User: The target is ferritin from Lachnospiraceae.

Target sequence: MNSKVAELLVAQVNKEFYSAYLYLGISKYFQQNDLSGFASWYRAQAMEEQEHALKFYDYLLDNDQDVPLPAIEAVTAEYKTVLDAVKTADKHEHYITDEINKIYDAAVSAKDYRTQLFLNWFITEQEEEEKNSKDMISKVQLLGDKPKNLYLLDKELAARK

Starting minibinder sequence: GEEEKQEAMKEKIVEVAESILKKAVKQGKIPADIAKEILDFLKEFAEKNNSAEDAAELALKLFEDNGLDEDDLEEFKEKVKQ

Structure prediction before any mutation:
């Protein structure tokens, strides 16, 4: 595997685990604000991000690459409003999309067709992730940012499978 | 049964909401893009395991918050009841 491609893939494992940790922090905010449906939805998202990290981890090991596991950055963000929390999720998904695109560009430059094929799953997944985060912002904006305005949306989000 | 009644009523709520939103856009009461966002939200809400009562409440909330007037809200209630 090209060294730059491997370096970016290794870094992505840590970033995906950070995504899981970030979503757990957002879930915590909603639980503390009595929006348990939102909390449940973001907790499920945290679990999905852990699975994403493991996909990169497994891919690297299957291709005989070492995978260092450095510290995951602390999640210290505090959210003032529901809108602040859901916008943070959207910003983060755009960041992850940009980082995946950087790995793809490196794989193209290296003619690493296997890594390009592997990354196609994430390109499609990020399209869905960005749509979900954008839709969440829109719904909160339409209903109003206060918890009392969000109980129907909260009820819907509790039904996530 | 009860589930089929709920789904039929939710379908009616979305149809009536679409009609009212389309008229409100034509009257200049609400921007077309906001009306589309409202309708998309109602459709998604109706597709999930939410009650018809909650779907109707959501529609009325979104209408009131986005510039539809009391006559529009009453028209929605009357048409859904039919």
């Amino acid at each position: 595997m090209n060294s730059k491609v491997a370096e970016l893939l290794v870094a992505q494992v840590n970033k995906e685990f950070y995504s899981a940790y970030l979503y757990l922090g957002i879930s915590k905010y909603f639980q503390q604000n009595d929006l348990s449906g939102f909390a449940s939805w973001y907790r499920a998202q945290a679990m999905e991000e852990q699975e994403h990290a493991l996909k990169f981890y497994d891919y690297l090991l299957d291709n005989d690459q070492d995978v260092p596991l450095p510290a995951i950055e602390a999640v210290t963000a505090e959210y003032k409003t529901v809108l602040d929390a859901v916008k943070t999720a959207d910003k983060h998904e755009h960041y992850i999309t940009d980082e995946i695109n950087k790995i793809y560009d490196a794989a193209v430059s290296a003619k690493d067709y296997r890594t390009q094929l592997f990354l196609n799953w994430f390109i499609t997944e990020q399209e869905e992730e960005e749509k979900n985060s954008k839709d969440m912002i829109s719904k909160v904006q339409l209903l109003g940012d206060k918890p009392k305005n969000l109980y129907l949306l909260d009820k819907e989000l509790a039904a996530r499978k | 049964g009860e589930e089929e009644k709920q789904e039929a009523m939710k379908e009616k709520i979305v149809e009536v909401a679409e009609s009212i939103l389309k008229k409100a856009v034509k009257q200049g009461k609400i921007p077309a893009d906001i009306a589309k966002e409202i309708l998309d939200f109602l459709k998604e809400f109706a597709e999930k395991n939410n009650s018809a009562e909650d779907a109707a409440e959501l529609a009325l909330k979104l209408f009131e918050d986005n510039g539809l007037d009391e006559d529009d809200l009453e028209e929605f209630k009357e048409k859904v009841k039919q």

All structures and binding effects here are predicted by computation, not measured. Is the binder substitution F41Q likely to harm binding?

Model: Yes, it is likely to be very harmful. Phe41, on the binder's second helix, rests against the target's Lys139, Leu143 and Leu153. With glutamine there, the binder has no reliably predicted position on the target. A polar amide is probably a poor replacement for an aromatic ring among leucines.

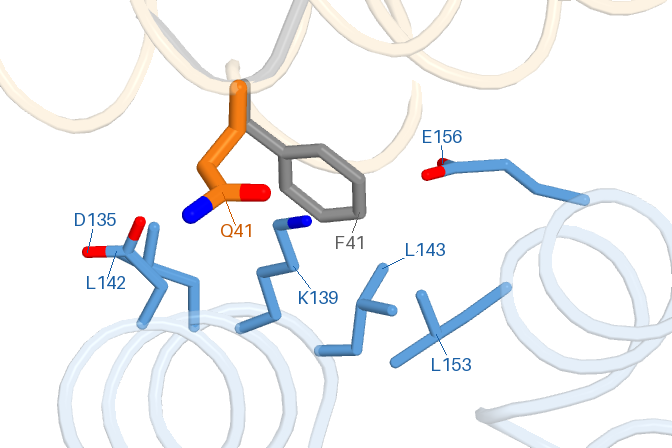
F41Q is overlaid on the parent's pose, with the old side chain gray, the new one orange and target residues, including Lys139, Leu143 and Leu153, blue. In every panel, a dashed line is a polar contact in that particular model; some don't hold up in repeat predictions, and the text doesn't count them.

User: Is the F41S mutant predicted to strengthen or weaken binding?

Model: It is predicted to weaken it greatly, and no dependable bound arrangement emerges. Serine is small and polar, so it presumably cannot cover the surface that the phenyl ring occupies on target Lys139, Leu143 and Leu153.

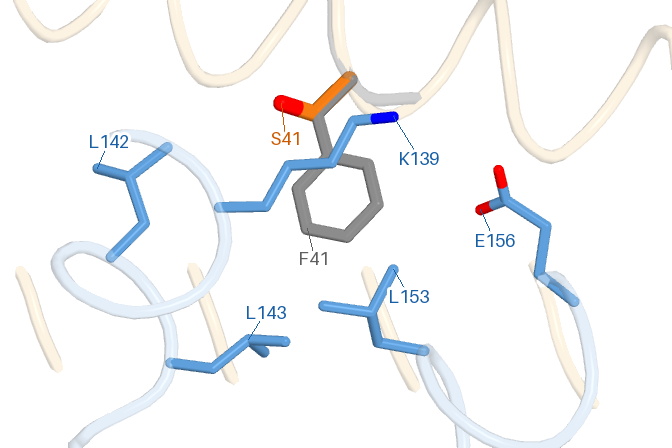
F41S is overlaid on the parent's pose beside target Lys139, Leu143 and Leu153.

User: Is it true that L62Y would leave binding unaffected?

Model: No, predicted binding drops sharply. Leu62, on the binder's third helix, sits against the target's Leu142 and Leu143, while the tyrosine mutant cannot be placed with confidence. The larger, rigid ring may not fit where leucine meets leucine.

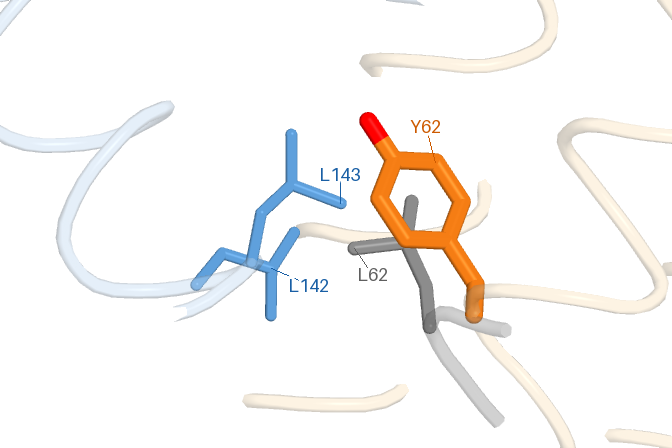
L62Y is shown with target Leu142 and Leu143.

User: Where does the F41R mutant land relative to the parent?

Model: Far below it in predicted binding. The packing of Phe41 against target Lys139, Leu143 and Leu153 gives way to an uncertain pose. Arginine is large, but it would bring a positive charge to a mostly nonpolar patch beside a lysine, which suggests that size alone is not enough.

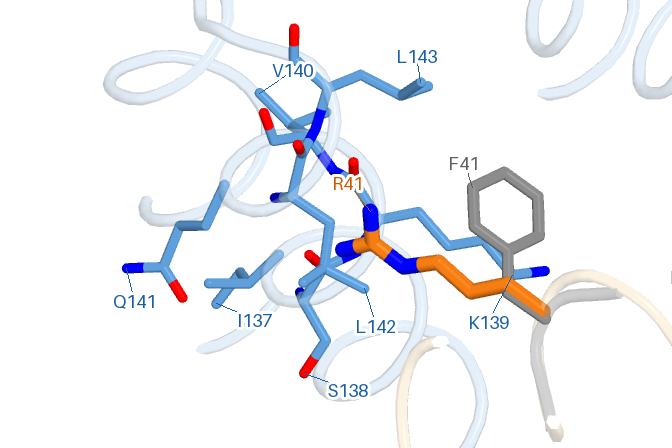
F41R is overlaid on the parent's pose near target Lys139, Leu142 and Leu143.

User: How does the K61I mutant compare with the parent in affinity?

Model: It is predicted to outperform the parent by a wide margin, and it becomes the new parent. Lys61, on the binder's third helix, touches target Leu143, whereas isoleucine lies against target Asn149 and Tyr151. Contacts also appear elsewhere: binder Asn50 hydrogen-bonds to target Glu156, binder Asp65 forms a salt bridge with target Lys146, and binder Asn66 hydrogen-bonds to the backbone of target Leu142. A compact hydrophobic side chain plausibly avoids the cost of partly burying a charge and lets the surrounding interface settle.

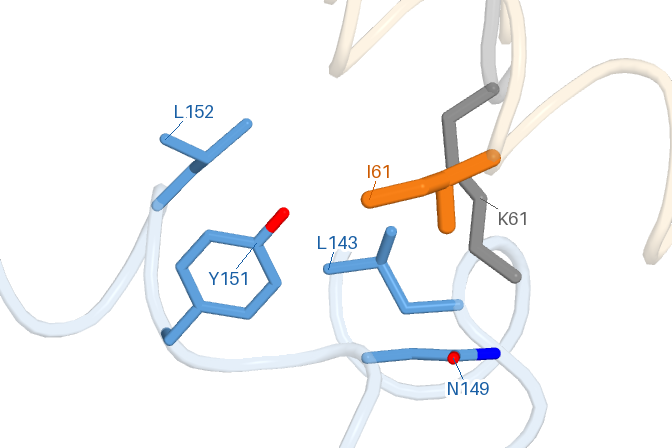
K61I is shown with target Leu143, Asn149, Tyr151 and Leu152.

User: Is F41V likely to be harmful to binding?

Model: Yes, a severe loss is likely. Phe41 still lies on target Lys139, Leu143 and Leu153 in the new parent, and valine leaves the binder without a convincing docked position. Although hydrophobic, valine is probably too short to span that patch.

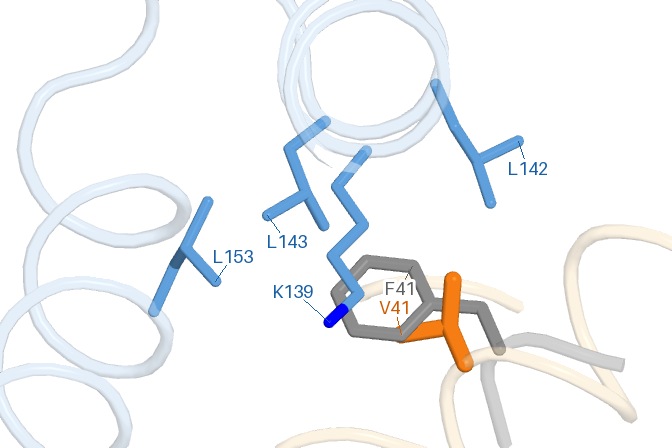
F41V is shown with target Lys139, Leu142, Leu143 and Leu153.

User: Is L58K predicted to strengthen or weaken binding?

Model: It is predicted to weaken it substantially. Leu58, on the binder's third helix, makes a nonpolar contact with target Leu152, and the lysine mutant has no trustworthy pose. The likely problem is a charged group where the two surfaces would otherwise shut out water.

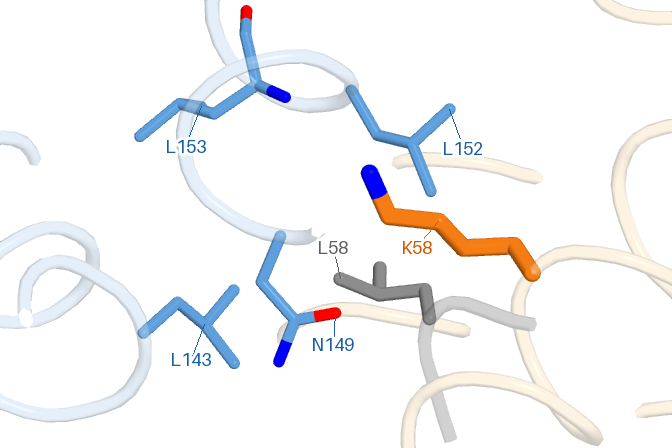
L58K is shown with target Leu143, Asn149, Leu152 and Leu153.

User: Would D54Y leave binding unaffected?

Model: No, binding is expected to fall steeply. Asp54, on the binder's third helix, touches target Leu152 and forms a salt bridge with target Lys155. Tyrosine reaches both residues but has no charge to pair with the lysine. Target Glu156 also loses its salt bridge to binder Lys48 and its hydrogen bond to binder Asn50. The ring's packing apparently cannot make up for these polar interactions.

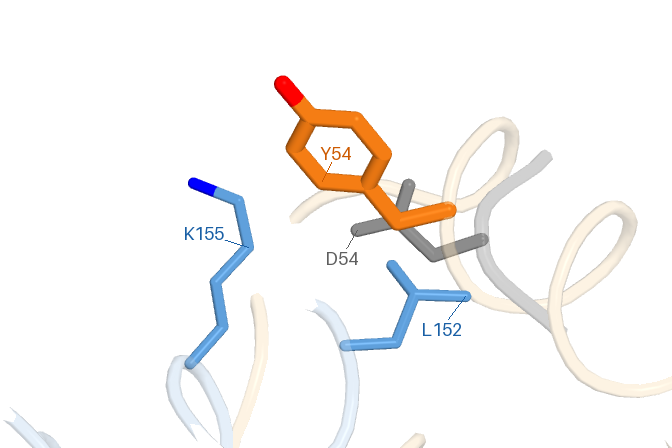
D54Y is shown with target Leu152 and Lys155.

User: Where does F41D land relative to the parent?

Model: Far below it, according to the prediction, and with no well-defined complex. Aspartate might in principle pair with target Lys139, but it would replace the ring on target Leu143 and Leu153 with a short, charged group. As with the other substitutions here, losing a broad hydrophobic surface is the probable cause.

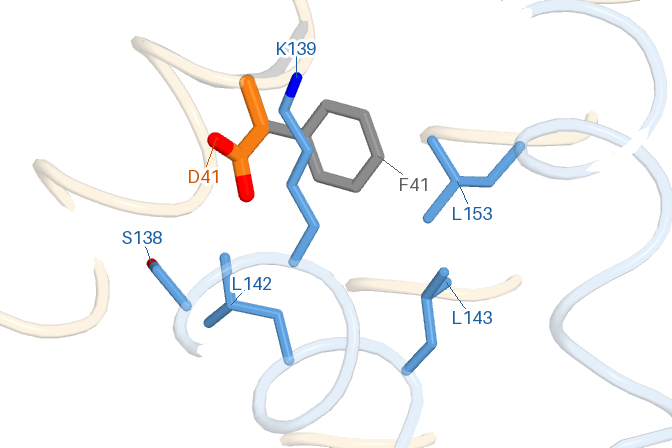
F41D is overlaid on the parent's pose beside target Lys139, Leu143 and Leu153.

User: I would like to know how E37I compares with the parent in affinity.

Model: Its predicted affinity falls far short. Glu37, on the binder's second helix, hydrogen-bonds to target Ser138 and leans on target Leu142. Isoleucine keeps the leucine contact but cannot form the hydrogen bond. Binder Asn50 also loses its bond to target Glu156, and binder Glu57 and Ile61 come away from target Tyr151. The glutamate's polar tip may therefore help orient the whole binder.

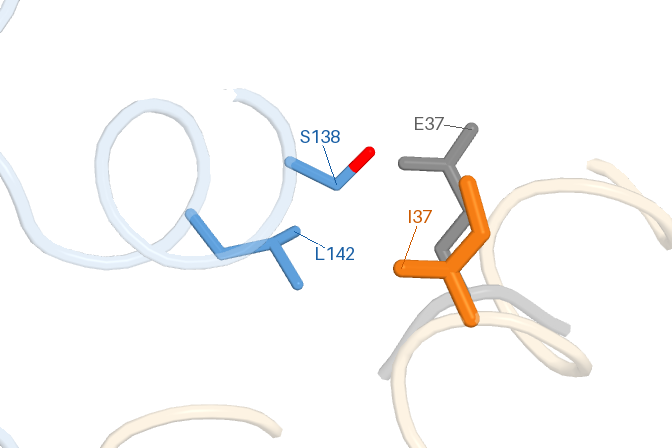
E37I is shown with target Ser138 and Leu142.

User: Is D65N likely to harm binding?

Model: No, it is likely beneficial, and it joins K61I in the parent. Asp65, on the binder's third helix, has a salt bridge to target Lys146 and a hydrogen bond to the backbone of target Gly144. Asparagine instead bonds to the backbone of target Gln141 and Leu142 and rests on target Leu143. Its amide can donate hydrogen bonds to backbone carbonyls, which a carboxylate cannot, and this may explain the gain. The improvement comes even though binder Ile38 eases off target Leu142, binder Glu57 and Ile61 leave target Tyr151, and binder Lys48 nears the similarly charged target Lys139.

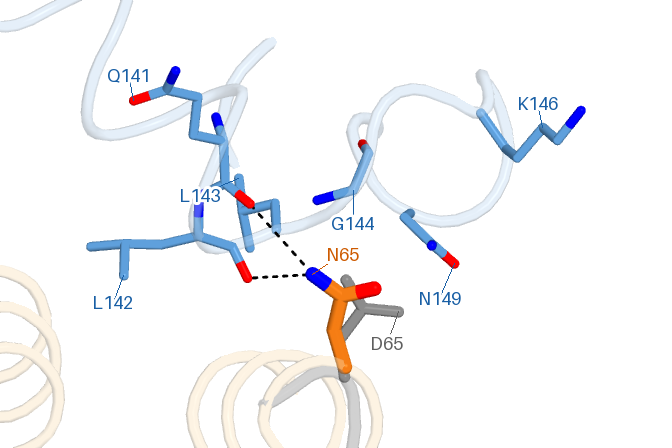
D65N is shown with target Gln141, Leu142, Leu143, Gly144 and Lys146.

User: Is the L62W mutant predicted to strengthen or weaken binding?

Model: It is predicted to weaken it greatly. Tryptophan touches target Leu142 and Leu143 just as leucine does, but its neighbors rearrange. Binder Phe41 shifts off target Leu143 and picks up target Asp135 and Ser138. Binder Glu37 and Phe45 lose their packing against target Leu142 and Leu152, respectively, although binder Ile38 regains Leu142. Together with the tyrosine result, this suggests that position 62 has too little room for a bulky aromatic ring.

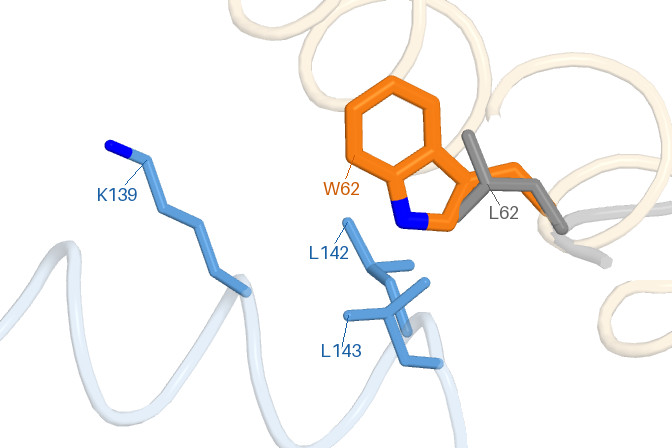
L62W is shown with target Lys139, Leu142 and Leu143.

User: Is it true that E44Q would leave binding unaffected?

Model: Yes, predicted binding is essentially unaffected, and the parent keeps Glu44. This residue on the binder's second helix forms a salt bridge with target Lys139 but also lies near the negative charge of target Glu156. Glutamine only grazes Lys139, and binder Lys48 no longer sits close to that lysine. The lost attraction and the relieved repulsion may roughly cancel.

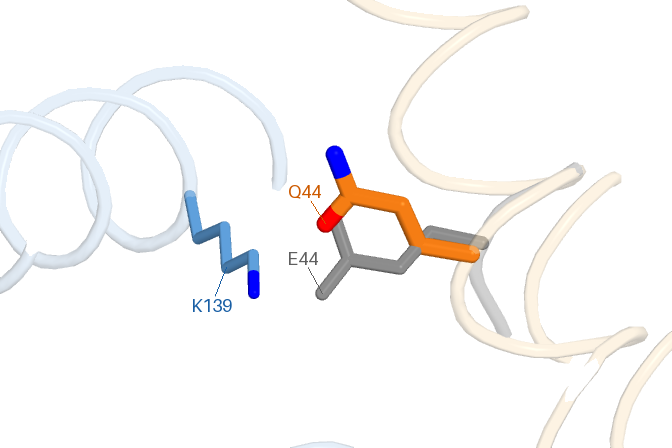
E44Q is shown with target Lys139.

User: Where does the N65E mutant land relative to the parent?

Model: On par in predicted binding, so Asn65 stays. Glutamate gives up the backbone bonds to target Gln141 and Leu142 and the contact with Leu143, and instead makes a salt bridge to target Lys146 and a hydrogen bond to target Asn149. Binder Ile38 returns to target Leu142, while binder Leu58 parts from target Leu152. Since glutamate matches asparagine, the advantage over aspartate is unlikely to come simply from removing charge. The longer side chain seems to reach a different but equally useful set of partners.

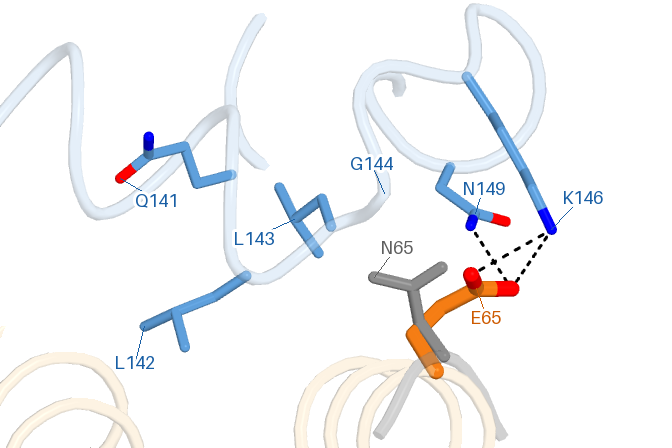
N65E is shown with target Gln141, Leu142, Lys146 and Asn149.

User: How does I61L compare with the parent in affinity?

Model: It is predicted to match the parent closely, and Ile61 is retained. In the current parent, isoleucine contacts target Leu143 and Asn149. Leucine meets target Tyr151 instead, while binder Ile38 and Leu58 pick up target Leu142 and Leu143, respectively. Aliphatic character appears to matter more here than the exact branching.

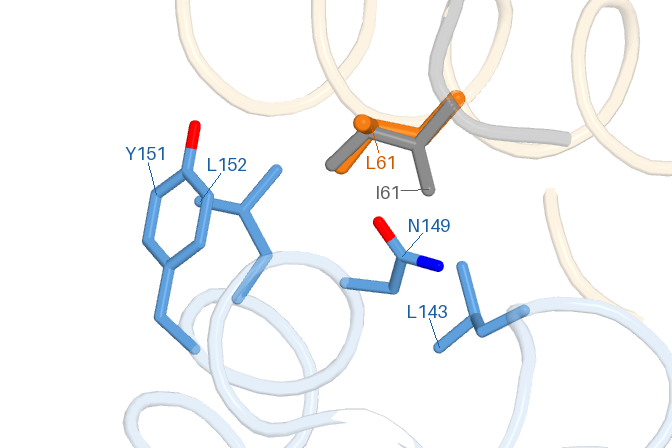
I61L is shown with target Leu143, Asn149, Tyr151 and Leu152.

User: Is I38L likely to be harmful to binding?

Model: No, it is likely neutral, and the parent is unchanged. Ile38, on the binder's second helix, only brushes target Leu142, and leucine does the same. Exchanging similar side chains at such a marginal contact probably gives the interface little to respond to.

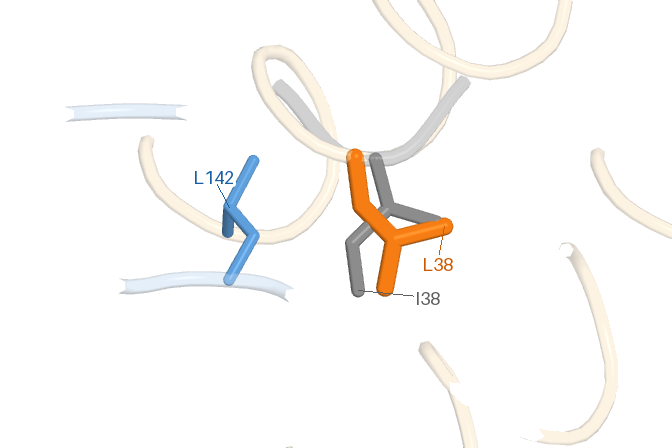
I38L is shown with target Leu142.

User: Is F45K predicted to strengthen or weaken binding?

Model: It is predicted to weaken it severely. Phe45, on the binder's second helix, lies across target Leu152 and Glu156. Lysine hardly reaches either and forms no salt bridge with the glutamate, which also loses its hydrogen bond to binder Asn50. The ring's broad packing surface seems more useful here than a potentially complementary charge.

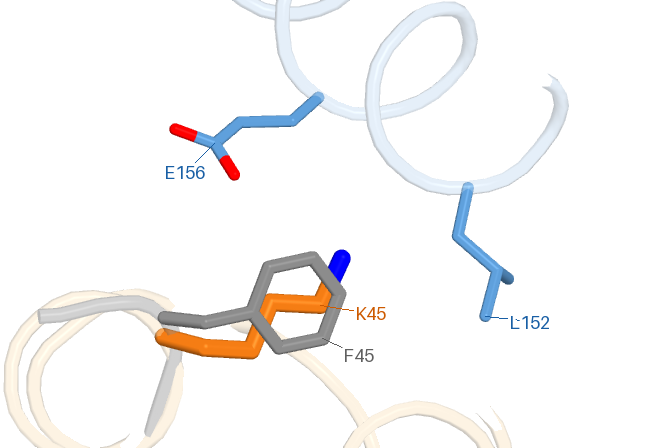
F45K is shown with target Leu152 and Glu156.

User: Which design is best overall?

Model: The mutant carrying K61I and D65N. Its predicted binding is far better than that of the starting design, and its interface is modelled with confidence.

Its sequence is: GEEEKQEAMKEKIVEVAESILKKAVKQGKIPADIAKEILDFLKEFAEKNNSAEDAAELALILFENNGLDEDDLEEFKEKVKQ

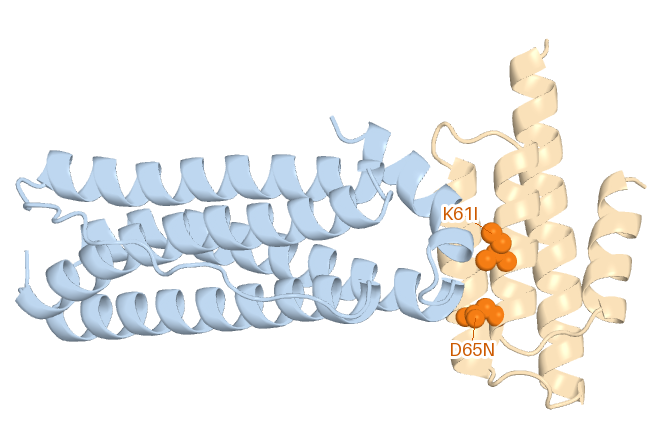
The whole final complex is shown with the target pale blue, the binder pale orange and the side chains changed by K61I and D65N as orange spheres.

User: What does this target want from a binder?

Model: The predictions favor a hydrophobic face, built from the binder's second and third helices, over the target's helical residues Leu142, Leu143 and Leu152. On the binder, that means phenylalanine at 41 and 45, leucine at 58 and 62, and isoleucine or leucine at 61.

Around that core, they favor well-placed polar partners: binder Glu37 for target Ser138, binder Asp54 for target Lys155, and at binder position 65 either asparagine for the target's backbone or glutamate for its Lys146 and Asn149. Binder Lys48 and Asn50 engage target Glu156 from a loop, and binder Asn66 bonds to the backbone of target Leu142, though no substitution tests these directly. There is some latitude at binder positions 38 and 44, which accept leucine and glutamine, respectively.

The predictions argue against smaller, polar or charged replacements for the binder's Phe41, lysine at 45, 58 or 61, bulky aromatics at 62, and trading the polar interactions at 37 and 54 for packing alone.